# A minibinder against an Agaricomycetes thioesterase domain-containing protein

The target was a thioesterase domain-containing protein from Agaricomycetes.

Target sequence, possibly a single domain: MAKASEIAGNASDDVKAAFRDLSMWFSRDGKPRGFAASVGARISVDEVSILKKAEEPTREEARLVCSLEVTEDMLNGAGSMHGGCSAYLIDFCSSLALSAHSAHAYGSPVFMVSQALNVVYHSPAVLGDRIRIVNTSIALGARASSARTEIWNDTHHRLVASGVHIKMQPSPPKTKL

Starting minibinder: MKKKLNKLFIALLALLFMDDGEEQKVNTDDADATIRVYDDDDGNRYVEVKYDDGEIEVFRLRN

Modelled complex:
């Protein structure tokens, strides 16, 4: 269980505090809410940092590191973490990095919808393994944003999956037709 | 102890997990409050936070 005051990294206390306890997002009135709520509720955010890009130090990137234990509800039929679960974690956790970056850069998060998610599966994770999900914002644009994620197996020290998430500004809501 | 909810947390809850017209109670170490979300005709999302002491905050979320 992570605490806001114990989140590593150089992000402001206000940004870190937003990620103190994700479980409240996945419940409403004491009941689970949302896709994969049993998994999402257990994600711990362990670091939030705002870093200079190595390739262009006048620009910034957000680094947001998550962790959780692989539990039975995450497994495929062969006993390894389901590829769909890896994709979900990349989708969701990369979005948190983008939100942290936009909050830092603009004072608020920016709502965007997923346009593309590319995932590469490298090695398995099994029941009881501890995984670390490392997210880095790539680009934070007005109409599009992107982030990359690596999922590491900290129990066996192997790369489990990697991916890139492209998000886009949603279409304007329909008004006065 | 601070009585106000973290604004980034509220914004993410409202943007990612709540629909127009929804209301929910949030209980945290910092504060307890009821959060309401509503969208205007132009697609601006508004969040109303009503604390247990009756104080109300309203703010607009971008996009």
């Amino acid at each position: 269980m992570a605490k806001a005051s114990e989140i590593a990294g150089n992000a402001s206390d206000d940004v870190k505090a937003a990620f103190r306890d994700l479980s409240m997002w996945f419940s409403r009135d004491g009941k689970p809410r949302g896709f994969a709520a049993s998994v999402g509720a257990r994600i711990s955010v362990d670091e939030v940092s705002i870093l200079k890009k190595a390739e262009e130090p006048t620009r910034e990137e957000a680094r947001l590191v998550c962790s959780l234990e692989v539990t039975e509800d995450m497994l495929n039929g062969a006993g390894s973490m389901h590829g769909g679960c890896s994709a979900y974690l990349i989708d969701f956790c990369s979005s948190l990095a983008l939100s942290a970056h936009s909050a830092h850069a603009y004072g608020s998060p920016v709502f965007m919808v997923s346009q593309a998610l590319n995932v590469v599966y490298h090695s398995p994770a099994v029941l009881g393994d501890r995984i670390r999900i490392v997210n880095t914002s790539i680009a934070l644009g007005a109409r599009a944003s992107s982030a990359r994620t690596e999922i590491w197996n900290d129990t066996h020290h192997r790369l489990v999956a990697s991916g890139v998430h492209i998000k886009m500004q949603p279409s304007p809501p329909k008004t006065k037709l | 102890m601070k009585k106000k909810l973290n604004k980034l947390f509220i914004a993410l809850l409202a943007l990612l997990f709540m629909d127009d017209g929804e209301e929910q109670k949030v209980n945290t170490d910092d504060a307890d409050a009821t959060i309401r979300v509503y969208d205007d005709d132009d697609g601006n999302r508004y969040v109303e936070v009503k604390y247990d002491d009756g104080e109300i905050e309203v703010f607009r979320l971008r996009n």

Binding was never measured, and every structure and outcome described here is a computational prediction.

## The binder's helix and adjoining strand

Trial 1 made the change L16F in the binder's helix, where Leu16 rested against target Phe111. It was predicted to be tolerated, without benefit, and was not kept. The new ring met the same Phe111, suggesting that extra bulk alone added little.

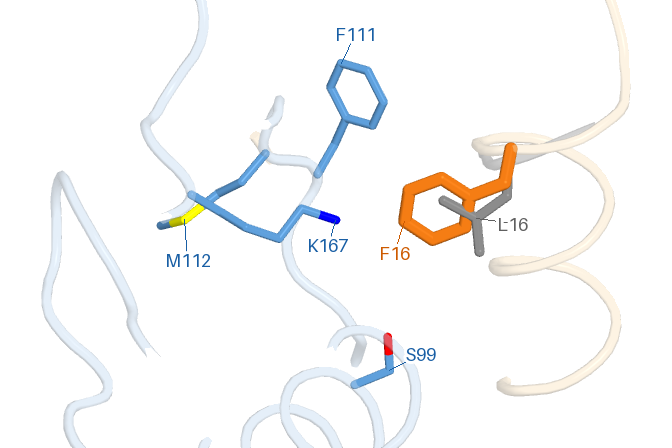
L16F, with the old side chain in gray, the new one in orange, and target Ser99, Phe111, Met112 and Lys167 in blue. Each close-up shows one of several predicted models, with close polar atoms joined by dashes; some don't hold up in repeat predictions, and the text doesn't count them.

Trial 2 paired L16F with L8I, at a helix position touching target Val15, Ala18, Ala103 and Pro109. The pair was predicted to be advantageous and became the current lead. Ile8 traded target Pro109 for Asp14, while Phe16 stayed on target Phe111. Since L16F alone had been neutral, the gain probably came from isoleucine's fit among these small side chains.

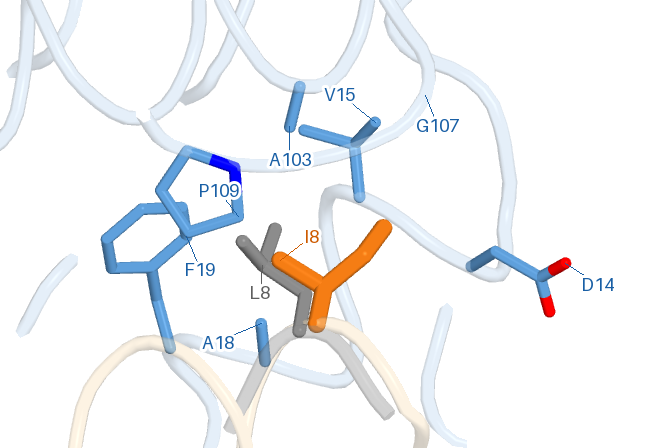
L8I among target Asp14, Val15, Ala18, Ala103 and Pro109.

Trial 3 combined F16Y, beside target Phe111, with E22D and Q24D in the first strand. Binder Glu22 had formed salt bridges with target Arg28 and Arg33, while Gln24 touched the former and hydrogen-bonded to the latter. Predicted to be advantageous, all three changes were carried forward. Tyr16 kept the ring contact and added hydrogen bonds to the backbone of target Val110 and Met112. Asp22 paired with target Arg28, and Asp24 with Arg33. Either the hydroxyl or the provision of one acid per arginine could explain the gain.

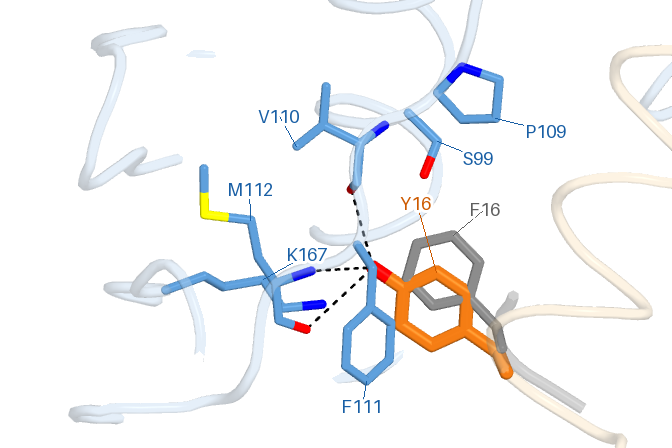
F16Y beside target Val110, Phe111 and Met112.

## The loop before the helix

Trial 4 introduced N6R, L13R and D30N. Binder Asn6 had hydrogen-bonded to the backbone of target Asp14 and touched Ala17 and Ala18; Leu13 lay on target Trp25, and Asp30 paired with target Arg20. The set was predicted to be severely damaging. The binder could no longer be placed reliably, so any explanation is tentative, but three existing interactions had been disturbed at once.

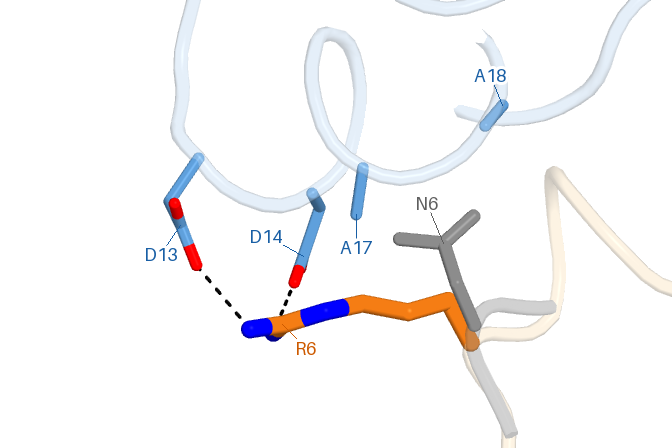
N6R near target Asp13, Asp14, Ala17 and Ala18.

Trial 5 changed the same asparagine with N6P and added M18L, at a loop residue that only grazed target Arg33. The prediction was strongly damaging. Pro6 retained only target Ala17, and binder Leu18 remained peripheral. Proline cannot donate a hydrogen bond and restricts the backbone, making it the likelier cause.

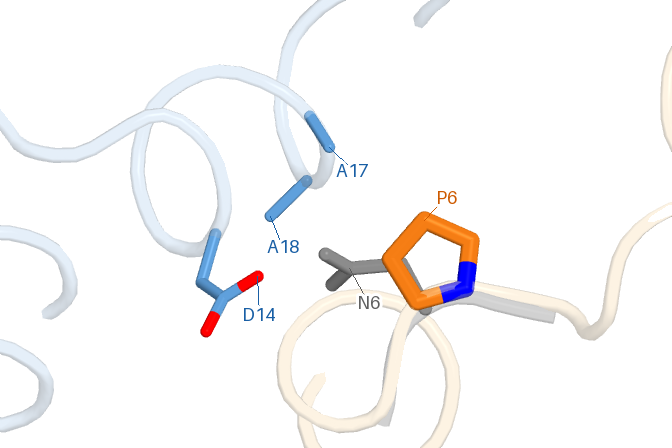
N6P beside target Asp14, Ala17 and Ala18.

Trial 6 tested N6A alone, removing the amide that reached the backbone of target Asp14. This was predicted to be severely damaging, and no dependable binding arrangement emerged. The asparagine side chain therefore mattered, probably by fastening the start of the helix to the target.

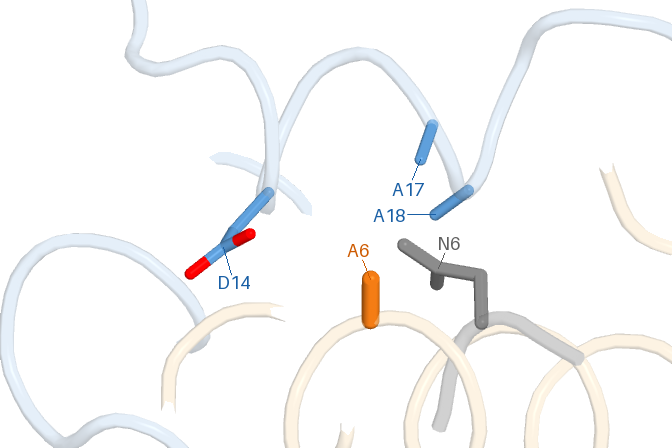
N6A with target Asp14, Ala17 and Ala18.

## The helix face and the interface rim

Trial 7 made F9L, where binder Phe9 lay against target Ala18, Met24 and Trp25. The smaller residue was predicted to be tolerated, and the current lead stood. Leucine reached all three partners, so the site seemed to need hydrophobic bulk more than an aromatic ring.

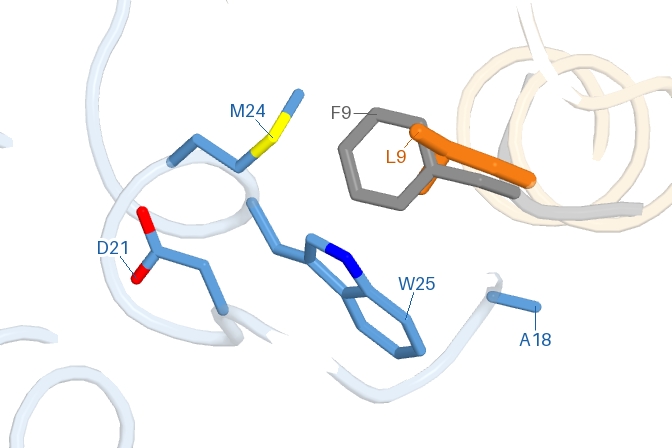
F9L against target Ala18, Met24 and Trp25.

Trial 8 brought together L13I, Y16F and F17Y. Leu13 had touched target Trp25, Tyr16 had engaged target Val110 through Met112, and Phe17 had met target Trp25, Phe26 and Arg33. Together the changes were predicted to be heavily damaging. Ile13 still touched the tryptophan, but Phe16 lacked the hydrogen bonds and Tyr17 lost target Phe26. This trial alone could not apportion the blame.

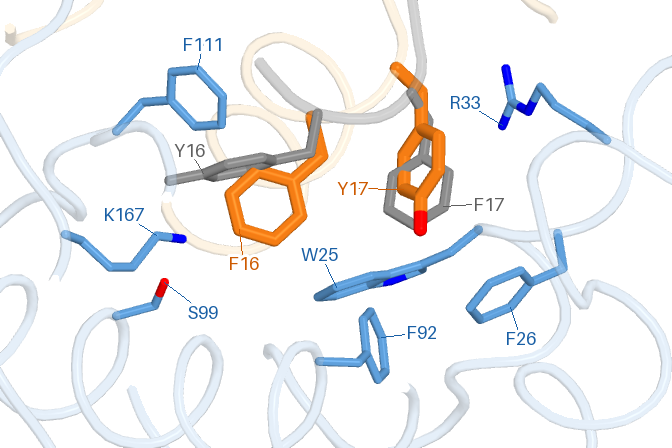
F17Y and Y16F near target Trp25, Phe26, Arg33 and Phe111.

In trial 9, D42F and R62A altered two binder loop residues with no persistent target contact. The pair was predicted to be tolerated but was not adopted. Phe42 merely brushed target Pro173, and Ala62 skimmed target Ser108 through Phe111, apparently too lightly to matter.

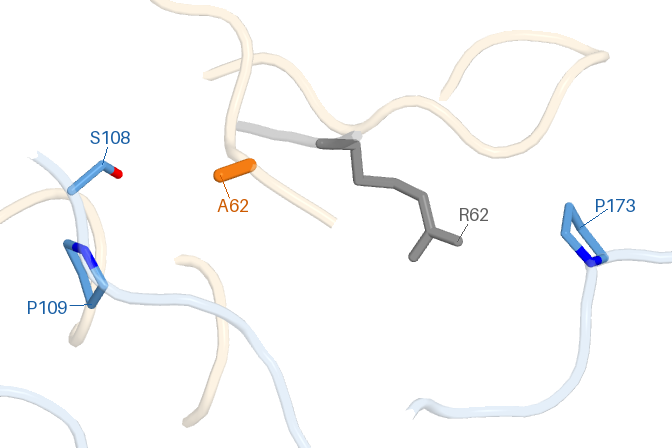
R62A near target Ser108, Pro109 and Pro173.

Trial 10 made L13M, L15A and D22L, whose original residues contacted target Trp25, Phe111 and Arg28, respectively. The predicted effect was neutral, leaving the current lead in place. Met13 and Ala15 kept their partners, whereas Leu22 lost the salt bridge. That ion pair seemed dispensable, although new contacts, including binder Asp24 against target Arg28, may have compensated.

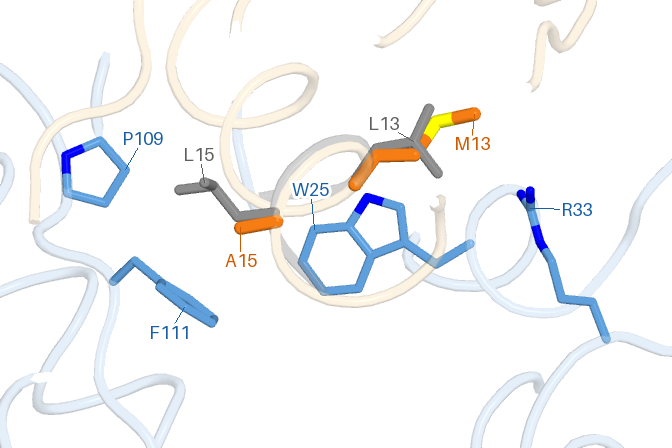
L13M and L15A with target Trp25, Pro109 and Phe111.

Trial 11 combined A11L, F17Y and D24E. Binder Ala11 had touched target Pro109, Phe17 sat against target Trp25, Phe26 and Arg33, and Asp24 paired with that arginine. These changes were predicted to be tolerated and were not retained. Leu11 stayed on the proline, and Glu24 kept the salt bridge. Tyr17 lost target Phe26 but gained a backbone hydrogen bond with Arg33, perhaps an even exchange.

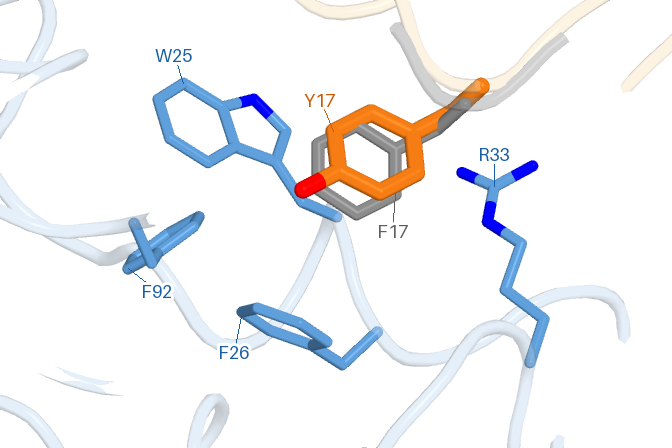
F17Y among target Trp25, Phe26, Arg33 and Phe92.

Trial 12 made K25R, at a binder strand position with no lasting target contact. The change was predicted to be advantageous and entered the current lead. Arg25 did not engage the target either, so its own contacts offered no explanation. Elsewhere, binder Asn6 gained another hydrogen bond to target Asp14, and binder Arg62 settled against target Val110 with a backbone-to-backbone bond to Phe111, while binder Tyr16 lost its bond to Val110. The benefit may have come indirectly, through the binder's seating.

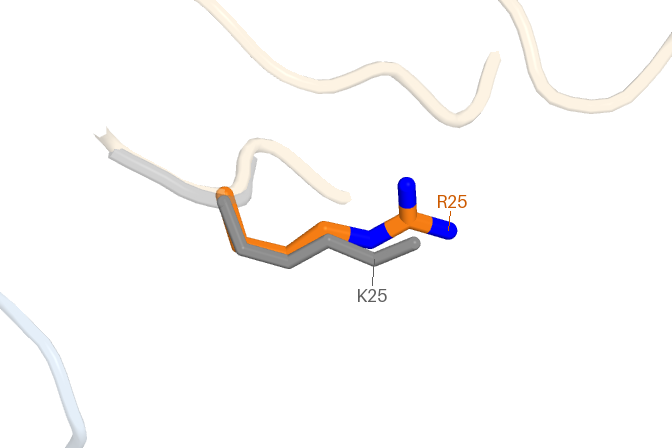
K25R, with no target residue near enough to be drawn.

## Around target Phe111, Arg33 and Trp25

Trial 13 introduced L15N and Y16F. Both original residues leaned on target Phe111, and Tyr16 also bonded to the backbone of target Met112. The combination was predicted to be damaging. Asn15 kept its contact, but Phe16 shifted to target Ser95 and Leu96. Losing the hydroxyl may have untethered the ring, though a polar residue at position 15 could also have contributed.

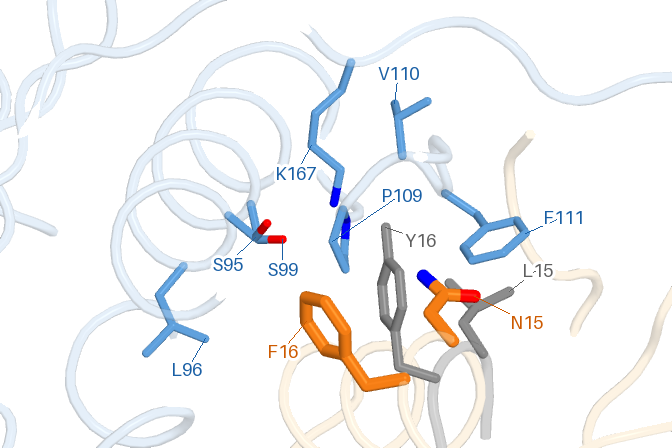
Y16F and L15N near target Ser95, Leu96 and Phe111.

Trial 14 joined D24E, at the acid paired with target Arg33, to N27T, at a strand residue scarcely reaching target Met24. Predicted to be tolerated, the pair did not displace the current lead. Binder Glu24 bridged both target Arg28 and Arg33, while Thr27 stayed marginal. The additional ion pair brought no evident gain, perhaps because water competes well for such charges.

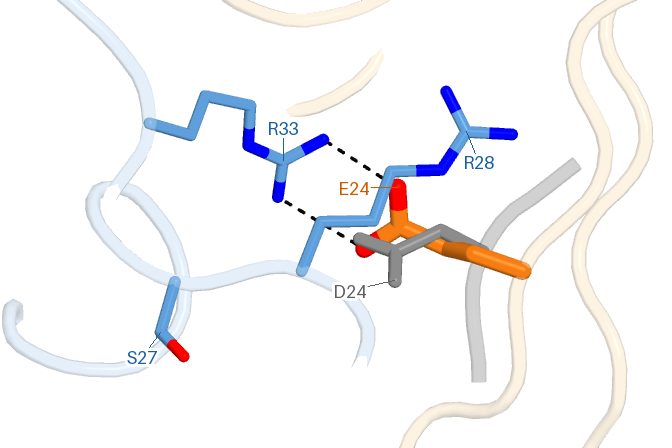
D24E beside target Ser27, Arg28 and Arg33.

Trial 15 repeated D24E alongside D39Y, at a second-strand position lacking any steady target partner. This pairing was predicted to be damaging. Glu24 held target Arg33, and Tyr39 found no partner. Because D24E had been tolerated in other combinations, suspicion fell on D39Y, though the contacts did not show why.

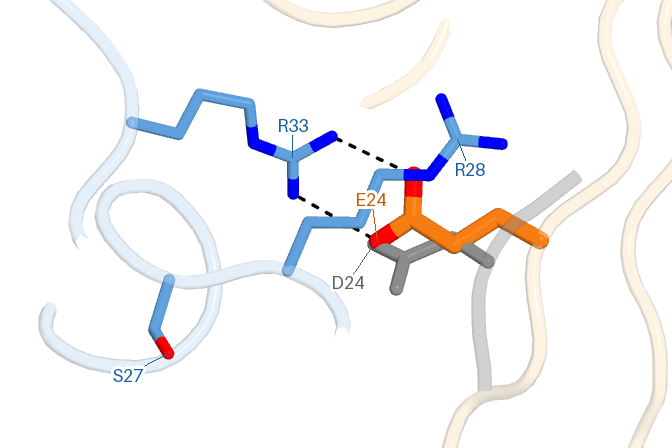
D24E with target Ser27, Arg28 and Arg33 nearby.

Trial 16 combined Y16F, D24E and D29E. Tyr16 had engaged target Phe111 and Met112, Asp24 had paired with target Arg33, and the binder's loop residue Asp29 had no stable contact. The outcome was predicted to be damaging. Glu24 reached both target arginines, but Phe16 left Phe111 and only grazed target residues such as Phe92 and Leu96, again suggesting a poorly anchored ring.

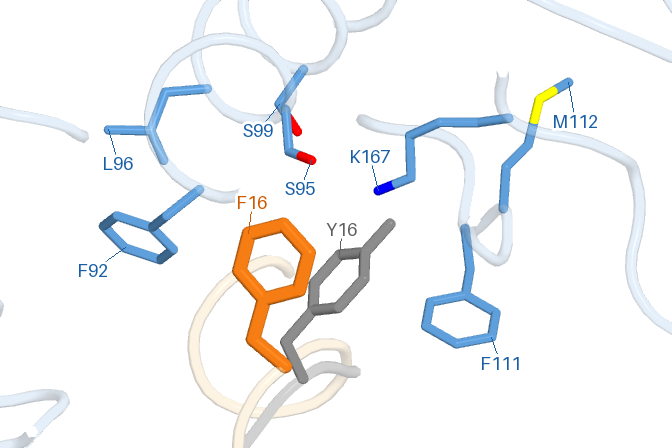
Y16F amid target Phe92, Leu96, Phe111 and Met112.

Trial 17 made R62K, where binder Arg62 touched target Tyr106 and Val110 and shared a backbone hydrogen bond with Phe111. Lysine was predicted to be tolerated but was not kept. It exchanged target Tyr106 for Ser108 and preserved the rest, consistent with a contact that relied partly on the main chain.

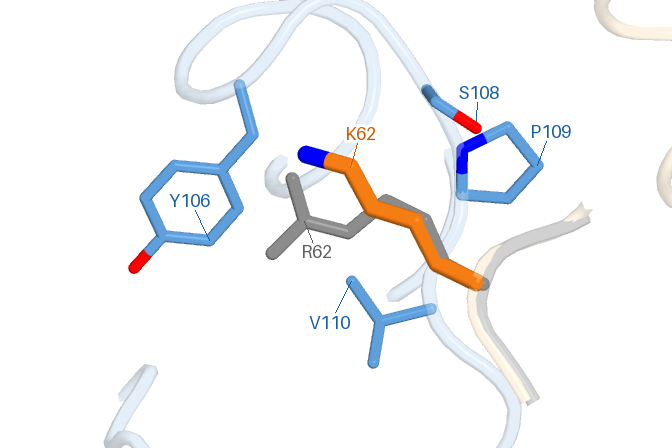
R62K beside target Tyr106, Ser108 and Val110.

Trial 18 tested L13I alone, at the leucine resting on target Trp25. This small change was predicted to be severely damaging. Ile13 still met the tryptophan, but contacts shifted along the interface: binder Asn6 lost target Ala17 and one bond to Asp14, and target Ser99 lost binder Leu12 while bonding to binder Tyr16. Since methionine had been tolerated here, branching next to the backbone probably upset the helix's seating. That could also account for trial 8.

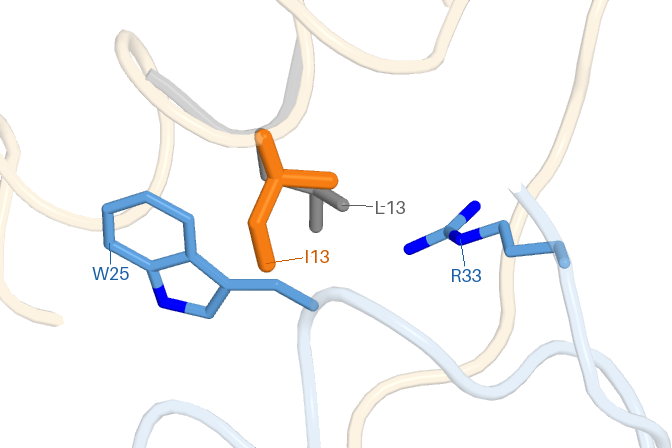
L13I next to target Trp25 and Arg33.

Trial 19 paired Y16F, at the tyrosine engaging target Phe111 and Met112, with D29E, at the unengaged loop position. The prediction was damaging. Glu29 made no steady contact, and Phe16 moved to target Phe92. Y16F was never tested alone on this background, but the ring's repeated drift suggested that the hydroxyl held it in place.

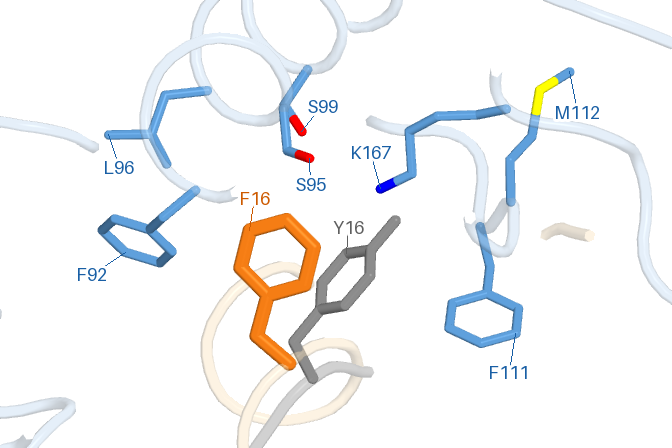
Y16F near target Phe92, Phe111 and Met112.

## The interface as a whole

The best design came from trial 12. It carried L8I, L16Y (by way of phenylalanine), E22D, Q24D and K25R, and was predicted to be far better than the start, with a confidently modelled interface.

Final minibinder: MKKKLNKIFIALLALYFMDDGDEDRVNTDDADATIRVYDDDDGNRYVEVKYDDGEIEVFRLRN

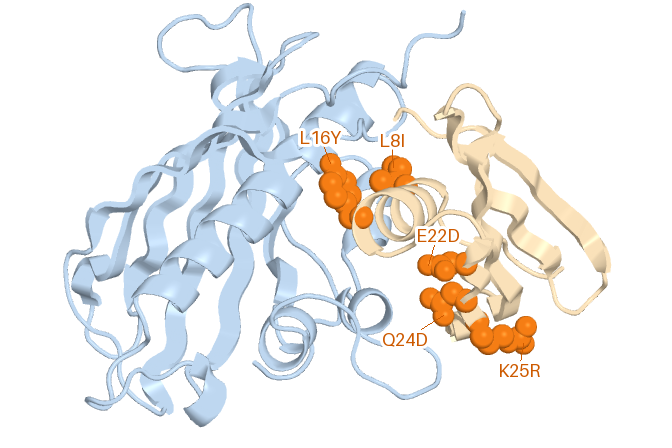
The final complex, with the target pale blue, the binder pale orange, and side chains that differ from the start as orange spheres.

The predictions favored a hydrophobic helix secured by hydrogen bonds near both ends: binder Asn6 to target Asp14, and binder Tyr16 to the target backbone at Met112. Along the helix, they favored isoleucine at position 8 against target Val15, Ala18 and Ala103, and hydrophobic residues at 9, 12, 13 and 17 around target Trp25, although position 12 was never varied. Leucine served at 9, and positions 11 and 15 accepted either alanine or leucine in combination with other changes.

At the rim, the favored design placed acids opposite target Arg28 and Arg33, with aspartate or glutamate workable at binder position 24 and the charge at 22 apparently optional. Arginine was preferred to lysine at 25, and either served at 62. The predictions argued most strongly against replacing Asn6 or putting isoleucine at 13, and consistently, though less directly, against removing the hydroxyl of Tyr16.